# Antibody variants against the transcriptional activator HlyU

Target, HlyU from Nitrosomonadaceae: MNAEYKGYKITAWAERDDTTGLWNGRYRILDEKGVVAYESFAEPTDDESKAHEAASAKARAWVDEQ

Starting antibody Fv, with heavy (HC) and light (LC) chains each numbered sequentially: VH: EVQLVQSGAEVKKPGSSVKVSCKASGGTFSKSYNSWVRQAPGQGLEWMGVIDLLDGLTNYAQKFQGRVTITADESTSTAYMELSSLRSEDTAVYYCARGGSLTYSILYWGQGTLVTVSS VL: NFMLTQPHSVSESPGKTVTISCTRSSGSIGGDFVQWYQQRPGSAPTTVIYENYRRLSGVPDRFSGSIDSSSNSASLTISGLKTEDEADYYCQSADYSVRSGVFGGGTKLTVL

Predicted complex (target, then binder):
């Protein structure tokens, strides 16, 4: 879901890979102007909720290093 | 699956502008990115810029900042790239490109538009 | 800013396997997604691999992508080579610090 963190807007979600049956946590980080600052993914997992949480955590970690 | 059809070839004089159109069919126009990439004769691919089709926000490669304008019209499913102050070095094939969920990945390409800049 | 370096050309015989490398000059190759595009002579590019290893719908499974952190490179591997695979291949990634896509220089694949 969408969250504001240290002036950035973070969107995190989980996508199922139908080939593997695993969930990919994905995230996008927007800067203060709404432009994409970064986007990537977390390691696949078999649990949708864990995939979402991993993506959110990786997005916050990226922002912390800016 | 998305198909992208670009406007036809153009011959331009130095100092003028060109505006290339790119009409999309298939897929969903919004929630995607439209990029523009050019290729000079015998050369590789060069990134120019991107528009987020959801909100109209753009990013331009620094080389083209100030000369390129990328726009989109959702009602016609058409993106546009305008390049001003043309030089002979701008002679290239200009490709429109459609991404998926990532800003800089490209999934589908237009057929290309040759723009020739000569006196 | 980083560069992506590809060999200028590679060649191999039909039925064999070829690997095209894409080496990143600074920063980690695994930190940003890599795409691969095929461009046949006289044609627009087409996407074969996106997000490091995912094939676009309709791309044969003999095309695969991989990442090697030890050499800081991505690779496109084409097995069971066919004459129709003869094309230029470009890797591409993104430099988010300058908000731009970054292309490798391209590799001409010849199928002998």
């Amino acid at each position: 879901m969408n969250a504001e963190y240290k002036g950035y807007k973070i969107t995190a979600w989980a996508e199922r890979d139908d080939t593997t049956g695993l969930w990919n946590g994905r995230y996008r980080i927007l800067d203060e102007k709404g432009v994409v600052a970064y986007e990537s993914f977390a390691e696949p997992t078999d649990d949708e909720s864990k995939a979402h949480e991993a993506a959110s955590a990786k997005a916050r970690a990226w922002v912390d290093e800016q | 699956e998305v198909q992208l059809v670009q406007s036809g070839a153009e011959v331009k004089k130095p100092g003028s502008s060109v505006k290339v159109s790119c009409k999309a069919s298939g897929g969903t126009f919004s929630k995607s990115y439209n990029s523009w990439v050019r290729q000079a004769p015998g050369q590789g691919l060069e990134w120019m810029g991107v528009i987020d089709l959801l909100d109209g926000l753009t990013n331009y490669a620094q080389k083209f900042q100030g000369r390129v304008t990328i726009t989109a019209d959702e009602s016609t499913s058409t993106a546009y790239m305008e390049l001003s102050s043309l030089r002979s070095e701008d002679t290239a094939v200009y490709y429109c490109a459609r991404g998926g969920s990532l800003t800089y990945s490209i999934l589908y390409w237009g057929q290309g538009t040759l723009v020739t800049v000569s006196s | 800013n980083f560069m992506l370096t590809q060999p200028h050309s590679v060649s191999e015989s039909p039925g064999k396997t070829v690997t095209i490398s894409c080496t990143r000059s600074s920063g980690s190759i695994g930190g940003d997604f890599v795409q691969w595009y095929q461009q046949r002579p006289g044609s627009a590019p087409t996407t074969v691999i996106y997000e490091n290893y995912r094939r676009l719908s309709g791309v044969p499974d003999r095309f695969s992508g991989s990442i090697d952190s030890s050499s800081n490179s991505a690779s496109l591997t084409i097995s069971g080579l066919k004459t129709e695979d003869e094309a230029d291949y470009y890797c591409q990634s993104a430099d988010y610090s300058v908000r731009s896509g970054v292309f490798g220089g391209g590799t001409k694949l010849t199928v002998l």

Every structure and outcome here was predicted, and none rests on a binding measurement.

## Light-chain loops L3 and L1

Round 1 changed LC arginine 99 to valine, and predicted binding was much weaker. Arg99 had formed a salt bridge with target Asp31 and lain against target Val35. With valine, the model found no reliable way to seat the antibody, probably because a short, uncharged side chain could not replace the ion pair. The starting design remained the parent, the best design so far and the basis for the next swap.

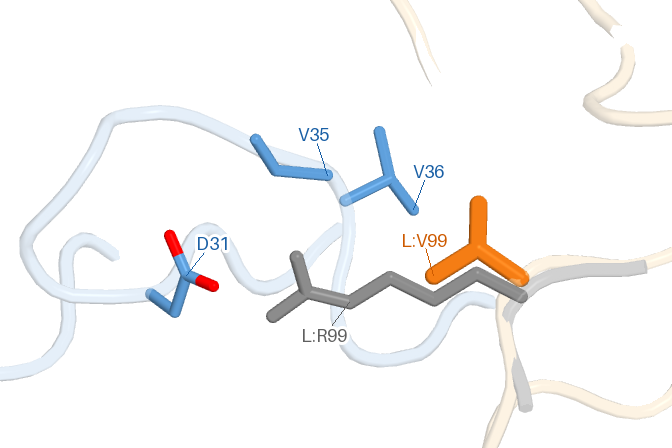
LC arginine 99 (gray) to valine (orange), overlaid on the parent's pose, with target Asp31, Val35 and Val36 (blue). These views use one predicted model apiece and draw its polar contacts as dashes; the text goes by what most predictions agree on, which may be fewer bonds.

Round 2 swapped LC glycine 31 to aspartate, and the variant was predicted to bind more tightly. Glycine had made a backbone hydrogen bond to target Tyr38; aspartate kept it and added another to target Ser40. Because both bonds used the main chain, the benefit may have come from steadying the loop, aspartate being less flexible than glycine. This variant became the parent.

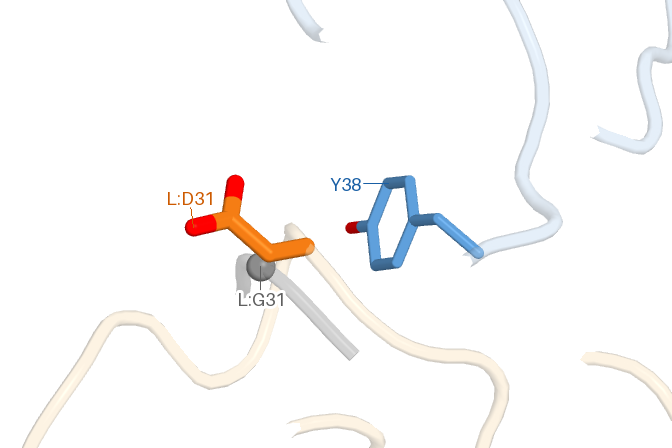
LC glycine 31 to aspartate, beside target Tyr38.

## Heavy-chain loops and the L2 edge

In round 3, HC leucine 57 to aspartate made predicted binding far weaker. Leu57, in loop H2, had rested against Gly34 in a target loop, whereas aspartate only grazed target Val35. The swap likely traded a nonpolar contact for a charge that had no partner. Leucine was kept.

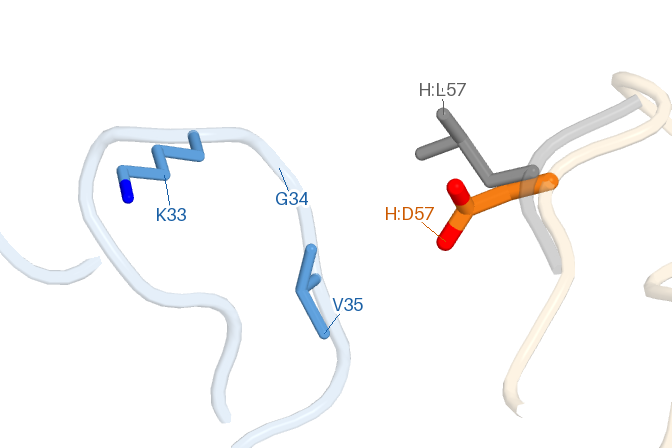
HC leucine 57 to aspartate, near target Lys33, Gly34 and Val35.

Round 4 took HC leucine 102 to glycine, leaving the antibody much less likely to bind, by the model. The leucine had packed against target Glu39, and without it no dependable complex emerged. Removing the side chain presumably left a gap and loosened loop H3. The parent stood.

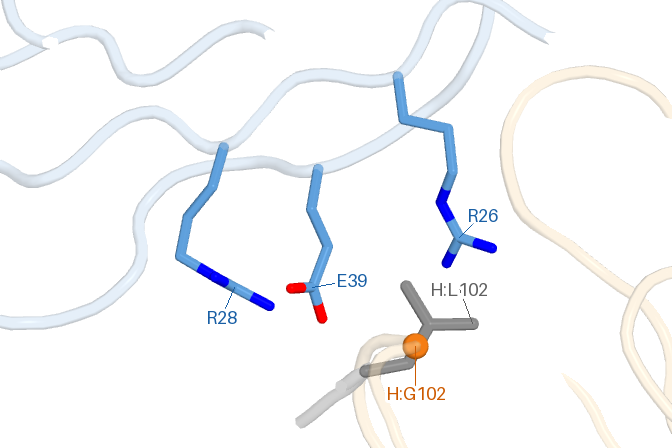
HC leucine 102 to glycine, overlaid on the parent's pose, with target Arg26, Arg28 and Glu39.

Round 5, LC tyrosine 53 to phenylalanine, left predicted binding about the same. Neither ring made lasting contact with the target, which suggests that the tyrosine hydroxyl had little to do at the interface. The swap was not carried forward.

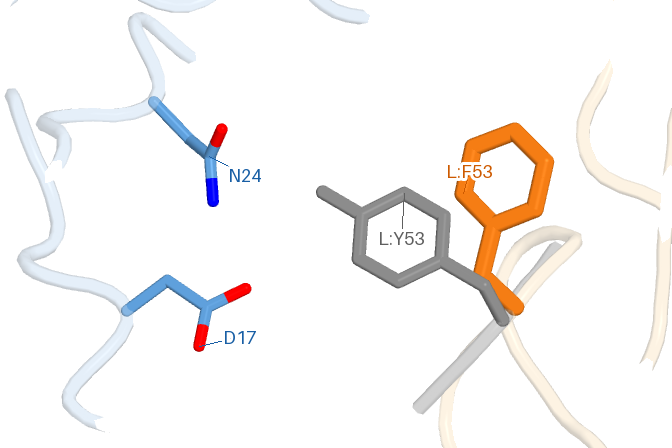
LC tyrosine 53 to phenylalanine, with target Asp17 and Asn24.

Round 6 changed HC leucine 102 to phenylalanine, and predicted binding was stronger. Where leucine had met only target Glu39, the ring also reached target Trp13, Arg26 and Ser40. Elsewhere, HC Leu57 lost its packing against target Gly34, as did LC Phe33 against target Ser40. The order of glycine, leucine and phenylalanine suggests that this position rewarded covering more of the target's strands, enough to outweigh those losses. The new parent carried HC Phe102 along with LC Asp31.

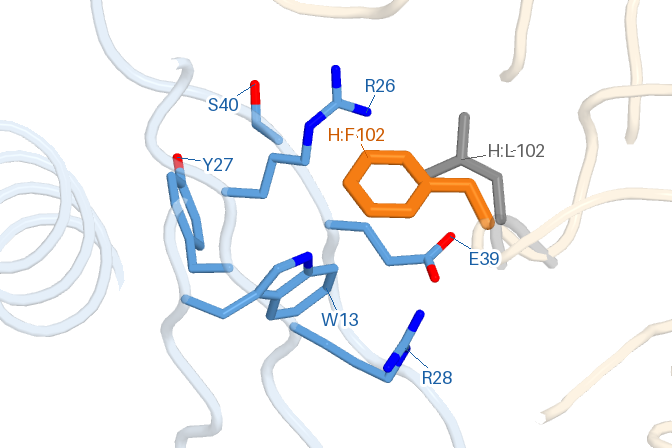
HC leucine 102 to phenylalanine, among target Trp13, Arg26, Tyr27, Arg28, Glu39 and Ser40.

## Around target Tyr38 and Glu39

With LC aspartate 32 changed to tryptophan in round 7, the antibody was predicted to bind more weakly. Asp32 had hydrogen-bonded to target Tyr38. Tryptophan instead leaned on that residue and bonded to the backbone of target Glu39, while LC Arg54 moved its salt bridge from target Glu15 to target Asp17. The new contacts apparently did not repay the loss of the original polar ones, and aspartate stayed.

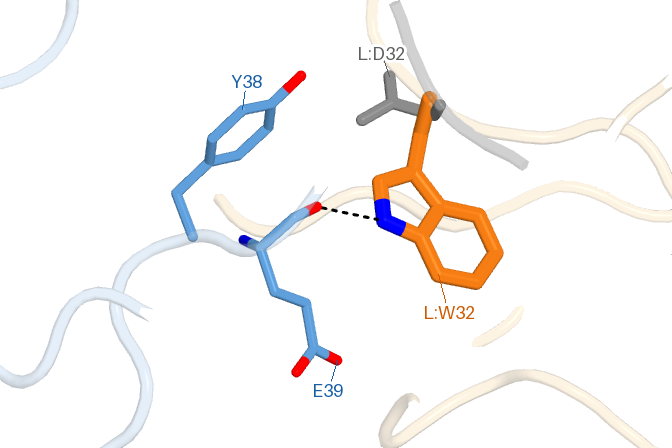
LC aspartate 32 to tryptophan, beside target Tyr38 and Glu39.

Round 8 tried LC aspartate 32 to tyrosine, and predicted binding was much weaker than the parent's. Again a ring pressed against target Tyr38 in place of the hydrogen bond, and again LC Arg54 lost target Glu15. Gains elsewhere did not rescue the variant: HC Tyr33 hydrogen-bonded to target Arg28, HC Ser101 did so to target Glu15, and LC Tyr96 packed against target Val36. Both aromatic swaps pointed to a preference for a small polar side chain, though the contacts did not clearly explain why tyrosine fared worse. The parent was unchanged.

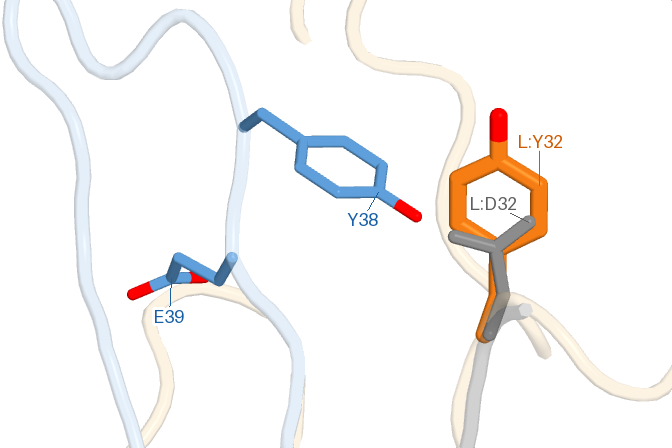
LC aspartate 32 to tyrosine, beside target Tyr38 and Glu39.

Round 9 swapped LC tyrosine 96 to lysine, which the model judged far less likely to bind. Tyr96 had lain across target Tyr38 and Glu39 and hydrogen-bonded to the latter. Lysine could in principle have paired with that glutamate, yet the variant had no convincing bound arrangement. A flexible, charged chain was probably a poor substitute for the flat ring, and the swap was dropped.

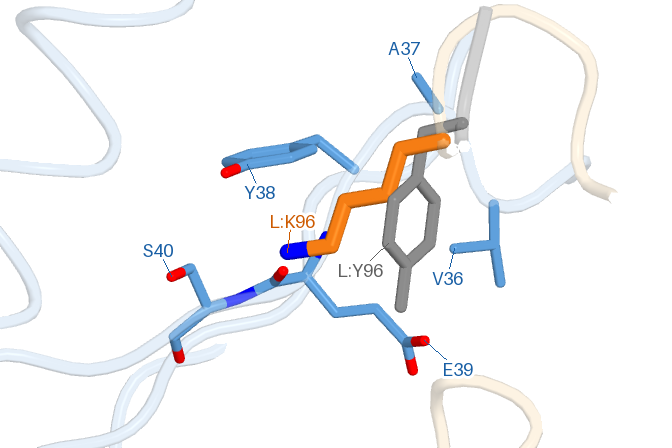
LC tyrosine 96 to lysine, overlaid on the parent's pose, with target Val36 through Ser40.

In round 10, HC threonine 103 to arginine gave much weaker predicted binding. Threonine had held target Glu39 by hydrogen bonds from both its backbone and its side chain. The arginine variant could not be placed with confidence. Despite its complementary charge, arginine was perhaps too long for a spot where the main chain already touched the target. Threonine was retained.

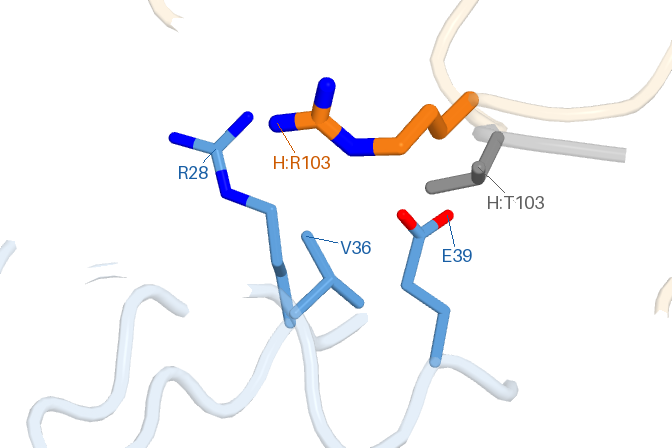
HC threonine 103 to arginine, with target Arg28, Val36 and Glu39.

Round 11 changed HC tyrosine 104 to lysine, and the variant was predicted to bind far more weakly. Tyr104 had no persistent target contact, yet its replacement left the model without a well-defined complex. The contacts did not explain this, although the ring may have supported loop H3 from within the antibody. The parent stood.

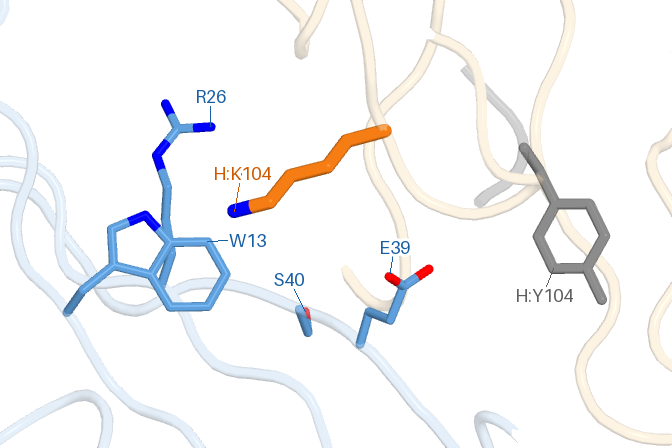
HC tyrosine 104 to lysine, overlaid on the parent's pose, with target Trp13, Arg26, Glu39 and Ser40.

Round 12, LC tyrosine 96 to tryptophan, weakened predicted binding. The larger ring spread along target Val36, Ala37, Tyr38 and Glu39 but lacked tyrosine's hydrogen bond to Glu39, and LC Arg99 lost its packing against target Val35. An aromatic face likely explained why tryptophan cost less than lysine, while the missing bond may have kept it below tyrosine. Tyr96 stayed.

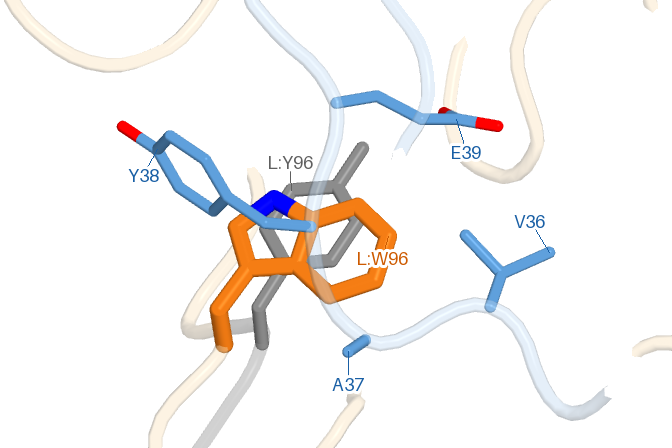
LC tyrosine 96 to tryptophan, along target Val36, Ala37, Tyr38 and Glu39.

## Around target Phe41

Round 13 took LC phenylalanine 33 to aspartate, and binding became much less likely, by the model. Phe33 had packed against target Phe41, whereas the aspartate variant found no settled position on the target. A small carboxylate was presumably ill suited to replace one nonpolar ring lying on another. The swap was discarded.

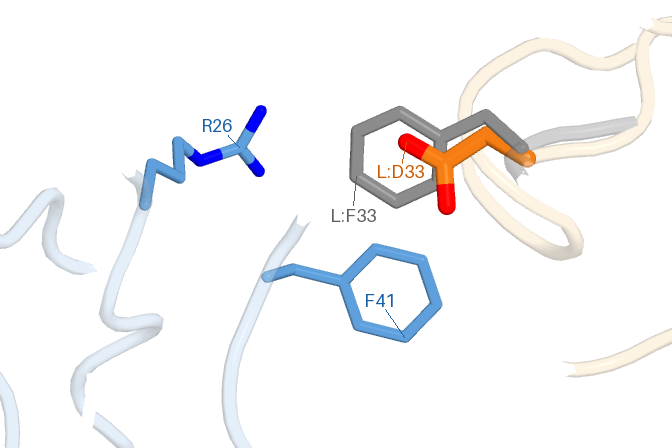
LC phenylalanine 33 to aspartate, overlaid on the parent's pose, with target Arg26 and Phe41.

In round 14, LC asparagine 52 to leucine left predicted binding essentially unchanged. Asparagine had only brushed target Phe41, and leucine made fuller contact with it, but HC Phe102 came away from target Ser40. The gain and the loss may have cancelled. The parent kept asparagine.

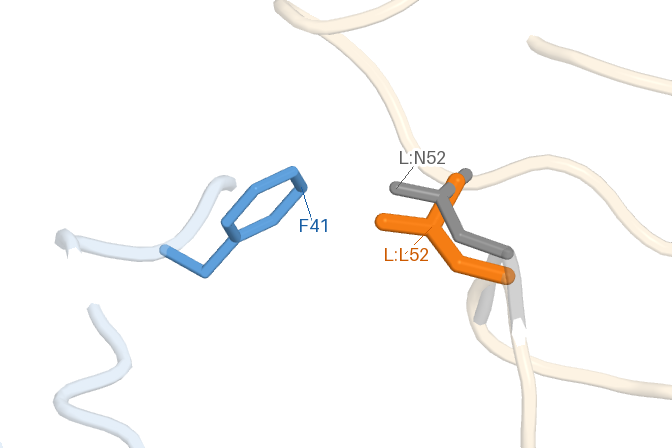
LC asparagine 52 to leucine, beside target Phe41.

## Loops H3 and L3 on the target's strands

Round 15 swapped HC serine 101 to glutamine, giving a variant predicted to bind more tightly. In the parent, serine had made only a backbone hydrogen bond to target Arg28. Glutamine preserved it, added hydrogen bonds to target Trp13, Glu15 and Arg26, and packed against Trp13. LC Tyr96 also gained contact with target Val36. Glutamine's longer reach, with an amide that both donates and accepts hydrogen bonds, probably suited this patch of mixed charge. The variant became the parent.

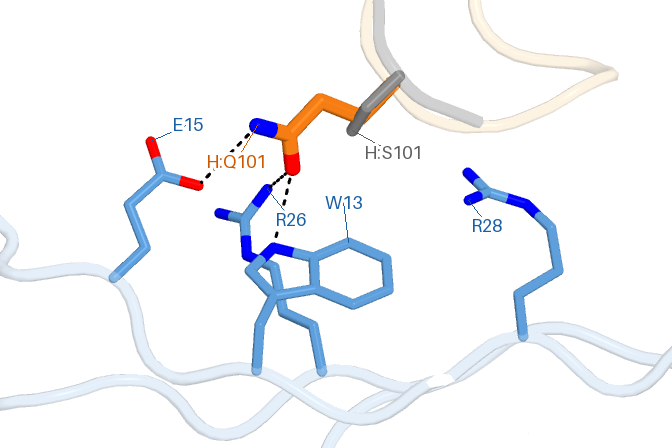
HC serine 101 to glutamine, among target Trp13, Glu15, Arg26 and Arg28.

Round 16 changed LC tyrosine 96 to methionine, and predicted binding was far weaker. Tyrosine had covered target Val36, Tyr38 and Glu39 while hydrogen-bonding to Glu39; methionine yielded no trustworthy complex. Taken with lysine and tryptophan, this suggested that nonpolar bulk alone was insufficient and that both ring and hydroxyl mattered. Tyrosine was kept.

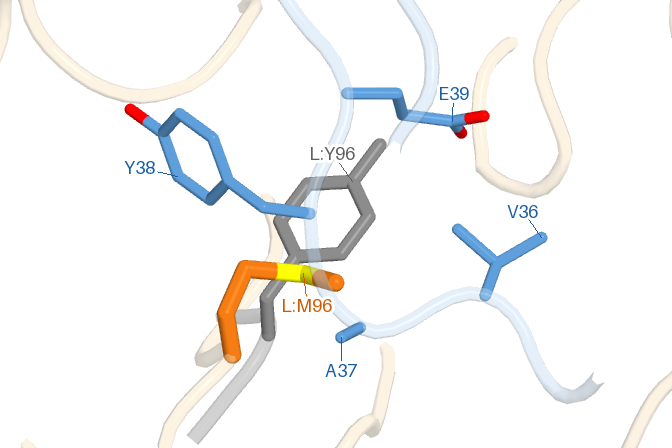
LC tyrosine 96 to methionine, overlaid on the parent's pose, with target Val36, Ala37, Tyr38 and Glu39.

## The interface as a whole

The best design came from round 15 and combined LC glycine 31 to aspartate, HC leucine 102 to phenylalanine and HC serine 101 to glutamine. It was predicted to bind much more tightly than the start, with a confidently modelled interface.

Its sequence: VH: EVQLVQSGAEVKKPGSSVKVSCKASGGTFSKSYNSWVRQAPGQGLEWMGVIDLLDGLTNYAQKFQGRVTITADESTSTAYMELSSLRSEDTAVYYCARGGQFTYSILYWGQGTLVTVSS VL: NFMLTQPHSVSESPGKTVTISCTRSSGSIGDDFVQWYQQRPGSAPTTVIYENYRRLSGVPDRFSGSIDSSSNSASLTISGLKTEDEADYYCQSADYSVRSGVFGGGTKLTVL

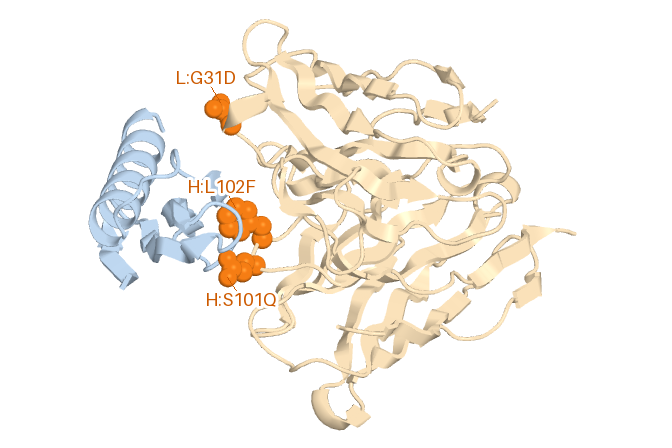
The final complex, with the target pale blue, the antibody pale orange and the side chains that differ from the start as orange spheres.

Against this target, the predictions favor an H3 loop that lies closely on the strands. That means a long, neutral polar side chain at HC 101 for target Trp13, Glu15 and Arg26, an aromatic ring at HC 102 over target Trp13, Glu39 and Ser40, and a compact threonine at HC 103 for target Glu39.

On the light chain, they favor tyrosine at 96, which also bonds to target Glu39, and phenylalanine at 33 against target Phe41. Aspartate is preferred at LC 31, for backbone bonds to target Tyr38 and Ser40, and at LC 32, for a further bond to Tyr38. Salt bridges complete the modelled interface, joining LC Arg99 to target Asp31, LC Glu51 to target Arg26 and LC Arg54 to target Glu15, though only the first was probed by a swap.

The predictions disfavor large rings at LC 32, aspartate in place of the nonpolar LC Phe33 or HC Leu57, and shortening HC 102 or LC 99. They also disfavor long basic residues at HC 103, HC 104 and LC 96, even where the acidic Glu39 of the target seems to invite one.